Side-chain changes in a minibinder against RimI

The target is ribosomal protein S18 acetylase RimI.

Target sequence: MITIRKSIASDIPILIDFQQKLALETEHVSLDPQILKKGLQALFDDPSKGFYNVVEESGIIIGCHMVTYEWSDWRNGMVLWLQSVYVMEAYRKKGIFKMMYDNILRIISEDDSLIGLRLYVDKTNERAMKVYQALGMNGDHYTVYEWMK

Starting binder sequence: GRLVRSPAMTLEEILARLEPIYREQLLESERELRARPEQVGSGETIFILQNEDGDYVRVQADFDAETREFRDFVLIVRQ

Predicted complex (target, then binder):
Amino acid sequence: MITIRKSIASDIPILIDFQQKLALETEHVSLDPQILKKGLQALFDDPSKGFYNVVEESGIIIGCHMVTYEWSDWRNGMVLWLQSVYVMEAYRKKGIFKMMYDNILRIISEDDSLIGLRLYVDKTNERAMKVYQALGMNGDHYTVYEWMK
Amino acid sequence: GRLVRSPAMTLEEILARLEPIYREQLLESERELRARPEQVGSGETIFILQNEDGDYVRVQADFDAETREFRDFVLIVRQ
């Protein structure tokens, strides 16, 4: 029994846990839990920043993702960014990411102001890139550059 | 495949449209969520109802945590 719902503030403790695990697994970094808690609270306090969805199985949160926004003046619409994807290790390879992905596509299809979905992926993560390509995403057009203060 | 949405239905109406395996899953999940309204919160829930082959259908409904009720069930299918 699997459900997807928008996160609420009481989910913050599990979201902290998931994001710490995600960062350790993918970036080899340990996130400061106090900074992360403030960041999640700020997200829940201001819906214009984005939102989280959680996936539950039988009352247990087993995965999550965040959505953030990008305005496209060329398309007169909003691009969604898929970020902070985490699925508990025991629930991997069971199609949970595809369920989350399909749900985001549904959200986009039902709102004419939403025009597409973007994500970025570590260049060394060939497995994830193959998954995204199989879902029909195009990874060949742009390279992301960043400057962080 | 395009996603096609049914009209909004009552619980009784959507149960009548679902195959038995999906019906049992929806009832169990709906009951479990209604038992913990403060942990679920008000808003949209997507029920993922799976068959033995690993395919699934989606049912959307709106949860009201104050009344502990789901309403406006919508079957979402790929055309």

All structures and binding outcomes here are computational estimates, and none has been measured.

The first mutant is E32N. Binder E32 sits in helix 2, close to the like-charged E56 of the target. The sequence containing E32N is predicted to bind far more loosely than the starting design, which stays as the working design. The mutant cannot be placed reliably on the target. Removing a charge near a like charge would ordinarily seem helpful, so the contacts do not explain this loss.

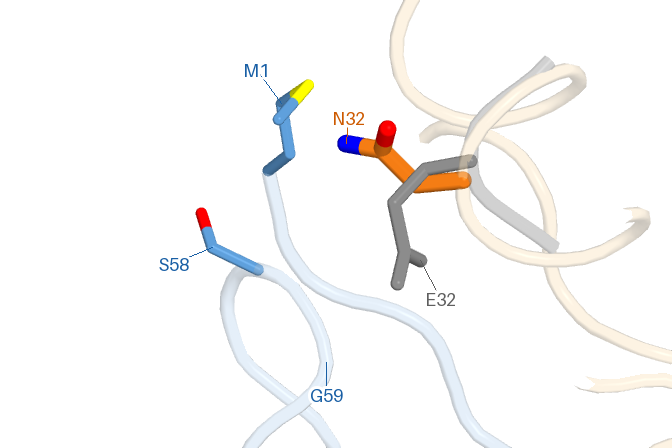
E32N, laid onto the earlier design's pose, with the old side chain in gray, the new one in orange and target M1, S58 and G59 in blue. Here and below, any dashes link polar atoms that lie close in one sampled model; only those that persist from model to model count as bonds in the text.

Q60M changes a glutamine in binder strand 3 that hydrogen-bonds to target R106. Predicted engagement of the target intensifies, and Q60M enters the working design. The methionine only grazes target R106 and E110, while binder I46 shifts its packing from target R106 to I4. The hydrogen bond appears dispensable, and the gain may come from the way neighboring nonpolar side chains settle around a flexible methionine.

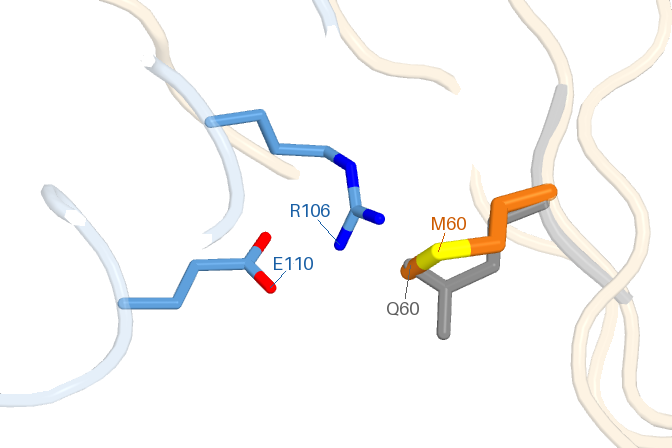
Q60M, with target R106 and E110.

F47H replaces a phenylalanine in binder strand 2 that rests against target T3. Compared with the working design, modelled binding is much weaker. The histidine makes only glancing contact with target I2 and T3, binder T45 loses its packing on T3, and binder Y56 loses its packing on target M99. Position 47 lies between binder I46 and I48, whose backbones pair with a target strand, so a smaller, more polar ring probably unsettles a central part of the interface.

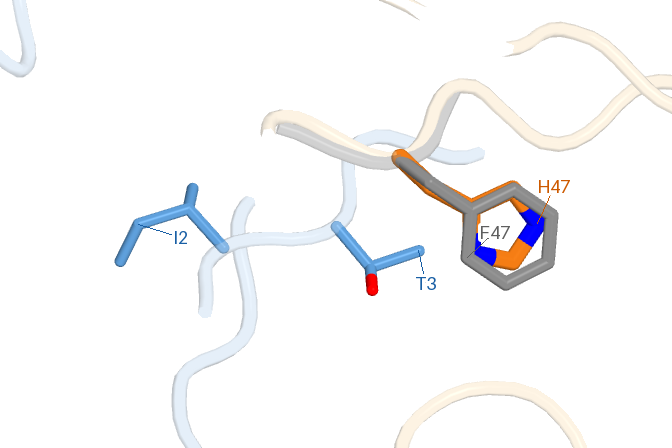
F47H, with target I2 and T3.

E32I puts a branched, nonpolar side chain in place of the binder glutamate near target E56. Predicted affinity is greatly diminished, and no dependable bound arrangement emerges. A polar and a nonpolar replacement have now fared alike. Both remove the negative charge, which may therefore matter, although the contacts do not show why.

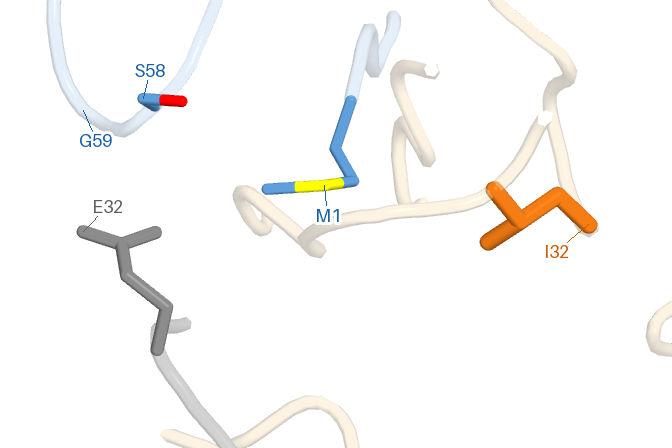
E32I, laid onto the earlier design's pose, with target M1, S58 and G59.

E44P changes a glutamate in binder strand 2 that forms a salt bridge with target R106. The computed consequence is severely weakened binding. The complex is too uncertain for new contacts to be read. Proline lacks a backbone amide hydrogen and restricts backbone angles, so it plausibly distorts the strand that pairs with the target.

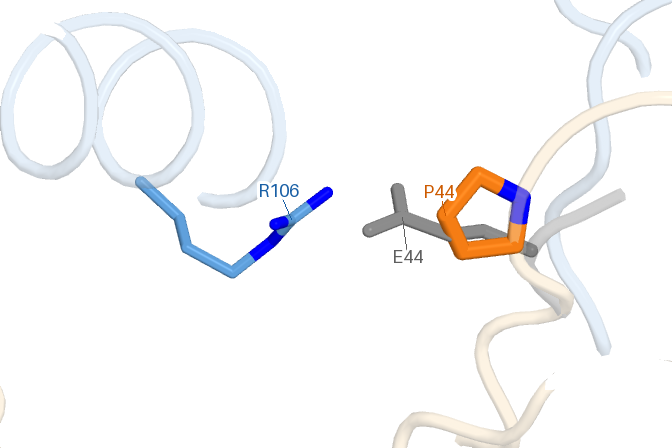
E44P, laid onto the earlier design's pose, with target R106.

R58N shortens and neutralizes an arginine in binder strand 3 that only brushes target D102 and N103. The thing to know about R58N is that it leaves the predicted interaction about as it was, and the change is not kept. The asparagine has no consistent target partner, while binder I46 picks up packing against target N103. The arginine's light contacts seem to contribute little here, or else the new packing offsets their loss.

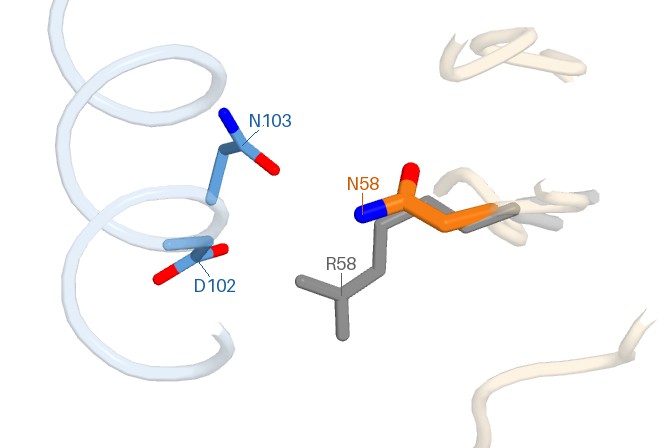
R58N, with target D102 and N103.

E44R reverses the charge of the binder glutamate paired with target R106. The sequence containing E44R is expected to bind far more loosely than the working design. It finds no well-defined position on the target. The bulky guanidinium group may be hard to accommodate next to the target's own arginine, but without contacts we cannot pin the result on the missing salt bridge or on charge alone.

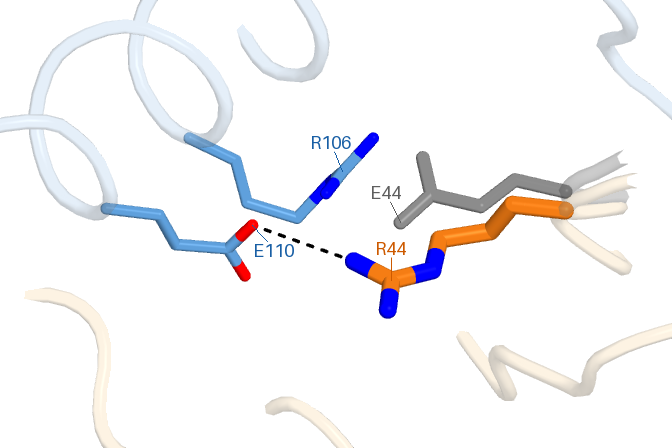
E44R, with target R106 and E110.

T45I changes a threonine in binder strand 2 that lies against target T3. Modelled engagement of the target increases, and T45I joins Q60M in the working design. The isoleucine keeps the T3 contact and also reaches target R5. Like threonine, it is beta-branched and suits a strand, and its larger nonpolar surface probably fits against the hydrocarbon stem of the target arginine.

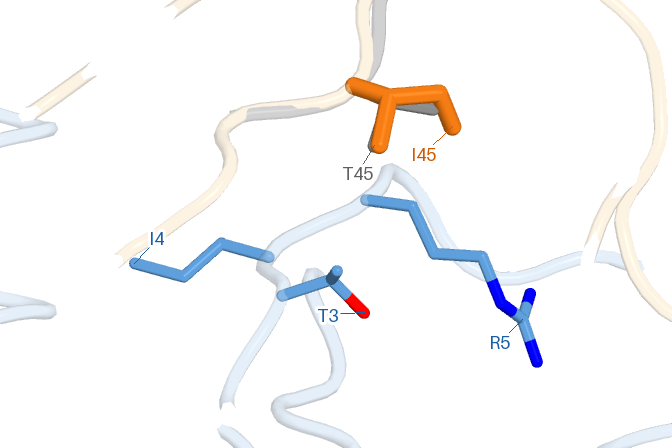
T45I, with target T3, I4 and R5.

R36L replaces a binder loop arginine that forms a salt bridge with target E56 and lies near the like-charged target R5. Predicted affinity is diminished relative to the working design. The leucine merely skims target S58 and G59. Binder E32 moves away from target E56 and gains a hydrogen bond to target S58, but binder Q39 loses its backbone hydrogen bond to target R5. The salt bridge likely helps hold this loop in place, which would outweigh any repulsion between the arginines.

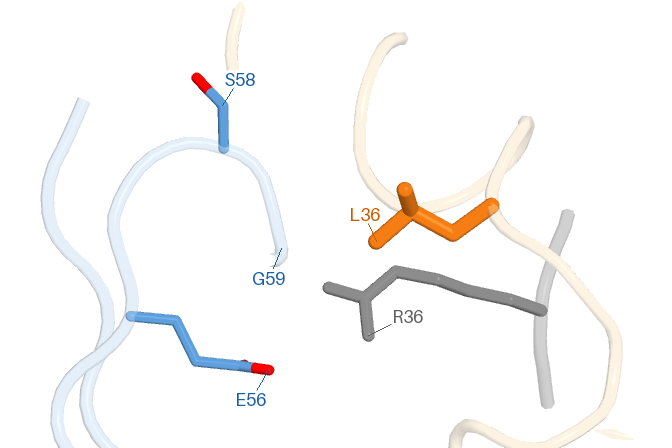
R36L, with target E56, S58 and G59.

Y56F removes the hydroxyl from a tyrosine in binder strand 3 that packs against target M99. The predicted consequence is roughly preserved binding, and the working design keeps its tyrosine. The phenylalanine makes no persistent target contact, which suggests that neither the hydroxyl nor this particular contact with M99 is essential.

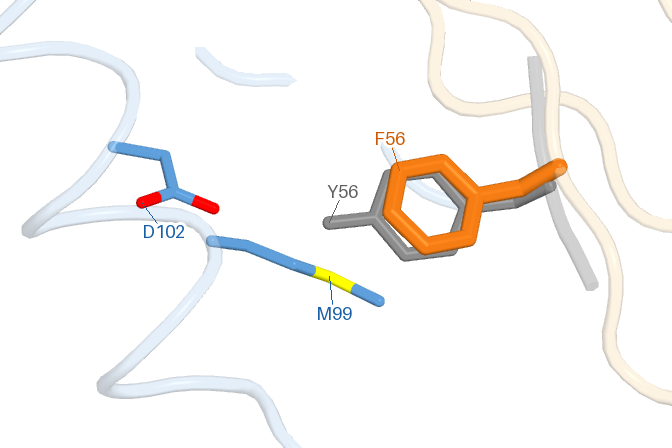
Y56F, with target M99 and D102.

V40K changes a binder loop valine in light contact with target R5 and I8. The point to take from V40K is that it greatly weakens the modelled interaction. The lysine finds no lasting partner, binder Q39 again loses its backbone hydrogen bond to target R5, and binder E32 no longer lies near target E56. A long, charged side chain may rearrange the loop, so even a residue with little direct contact can matter by positioning its neighbors.

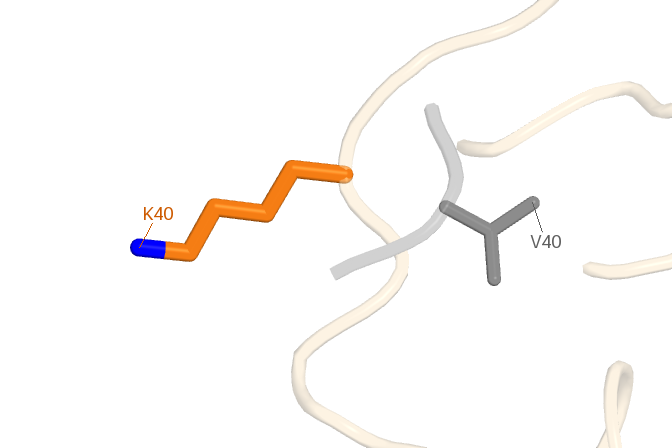
V40K, with the old binder laid onto the new pose and no target residue close enough to be drawn.

R5M concerns the binder's own R5, in strand 1, which forms a salt bridge with target E110 and sits near the like-charged target R106. The sequence containing R5M is predicted to bind more loosely. Methionine packs against E110 but cannot pair with its charge, and binder E44 now lies close to that same target glutamate. A positive side chain here probably gains more from E110 than it loses to R106.

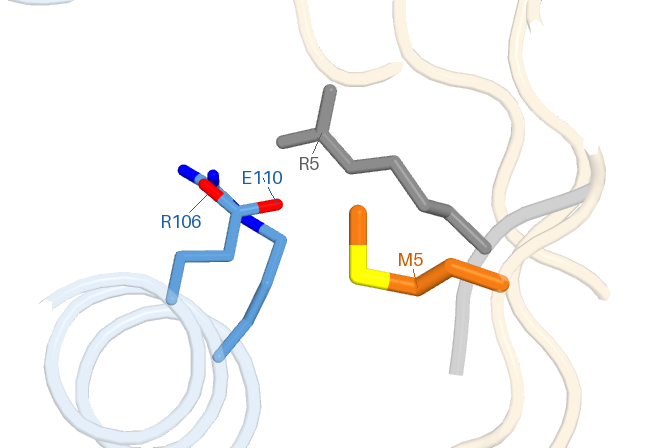
Binder R5M, with target R106 and E110.

E32D shortens the acidic binder side chain near target E56 by one methylene group. Computed engagement of the target persists essentially unchanged, and the working design keeps E32. The aspartate remains near E56, while binder R58 now packs against target D102 and approaches the like-charged target K98. Of the three replacements at position 32, only this one keeps the charge and only this one is tolerated, suggesting that acidity matters more than length.

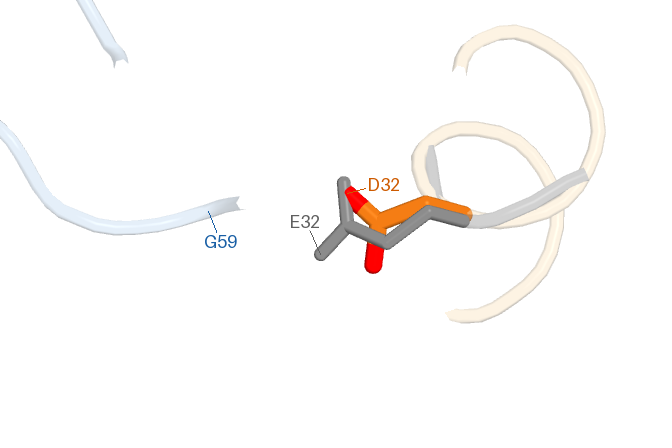
E32D, with target G59.

R58M replaces the strand 3 arginine, which in the current working design forms a salt bridge with target D102. Against that design, predicted binding is stronger, and R58M is carried forward with T45I and Q60M. The methionine packs against D102, binder L3 gains contact with target L105, and binder I46 regains contact with target R106, although binder E44 comes near the like-charged target E110. Since the short, polar asparagine brought no gain earlier, the benefit probably comes from a long nonpolar side chain fitting against the target helix, and not simply from removing a charge.

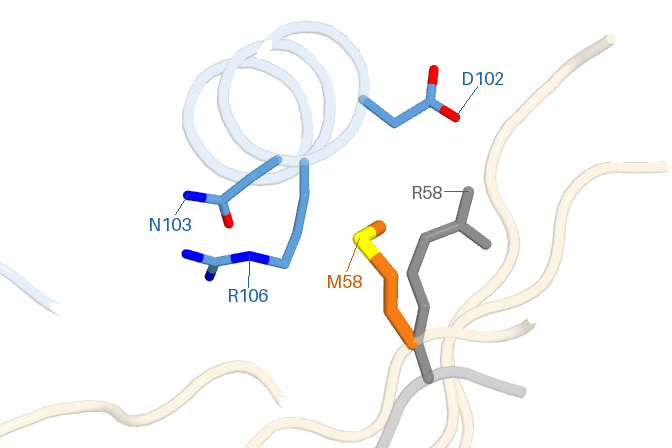
R58M, with target D102, N103 and R106.

M58K puts a positive charge back where the binder methionine lies against target D102. Predicted affinity falls far below that of the working design. The lysine hardly reaches D102 and forms no salt bridge. Binder L3, I46 and I48 lose their packing on target L105, R106 and I4, respectively, and binder R36 comes near the like-charged target R5. The charged tip seems to disturb the packing that methionine supports, despite having an opposite charge nearby.

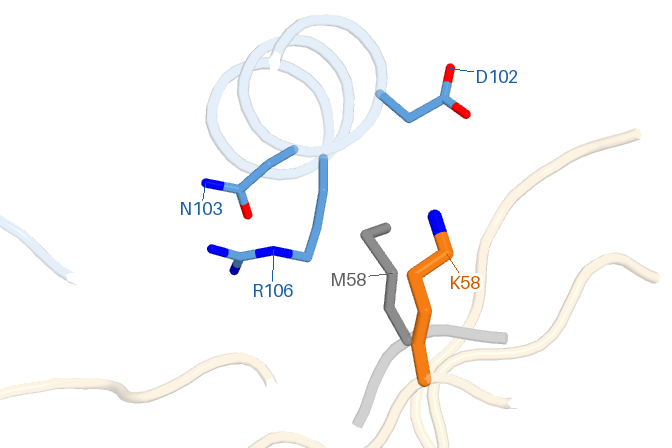
M58K, with target D102, N103 and R106.

E44K changes the binder glutamate that pairs with target R106 and now also lies near target E110. The expected consequence is about the same binding, so E44 stays. The lysine lightly touches target I4, R5, R106 and E110, binder I46 loses its packing on R106, and binder E32 moves away from target E56. With both charges present on the target here, reversal may trade one attraction and one repulsion for another pair. The salt bridge is apparently not required, and the contacts do not explain why lysine is tolerated when arginine, tried in an earlier working design, is not.

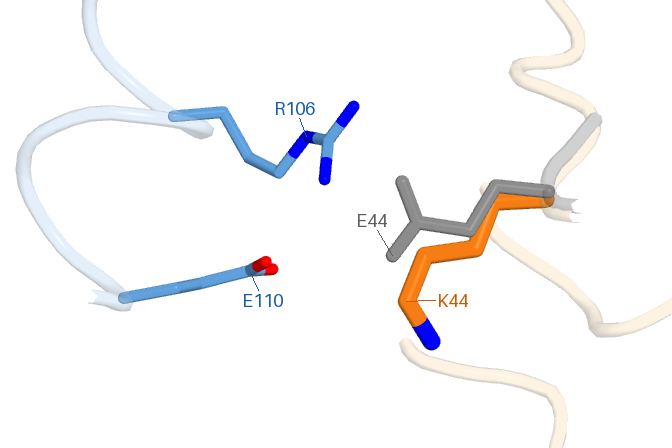
E44K, with target R106 and E110.

The best design overall is T45I/R58M/Q60M. It has a confidently modelled interface and is predicted to bind far better than the starting design.

Final binder sequence: GRLVRSPAMTLEEILARLEPIYREQLLESERELRARPEQVGSGEIIFILQNEDGDYVMVMADFDAETREFRDFVLIVRQ

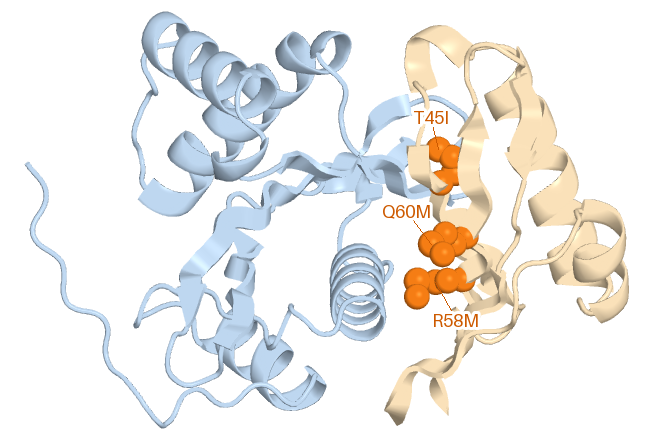
The whole final complex, with the target in pale blue, the binder in pale orange and the side chains changed by T45I/R58M/Q60M as orange spheres.

For this target, the predictions favor a binder whose strand 2 pairs with the target's first strand, through backbone hydrogen bonds from binder I46 and I48 to target I4 and I2. Nonpolar side chains suit this stretch, with isoleucine at binder position 45 and phenylalanine at 47. Facing the target helix around D102 and R106, they favor methionine at binder positions 58 and 60, even at the cost of a salt bridge and a hydrogen bond.

Elsewhere the predictions favor keeping certain charges: binder R5 for target E110, binder R36 for target E56, and an acidic residue at binder position 32. Binder position 56 accepts tyrosine or phenylalanine, and position 44 accepts glutamate or lysine. The changes to avoid, on these predictions, are asparagine or isoleucine at 32, proline or arginine at 44, histidine at 47, lysine at 40 or 58, and nonpolar replacements for the arginines at 5 and 36.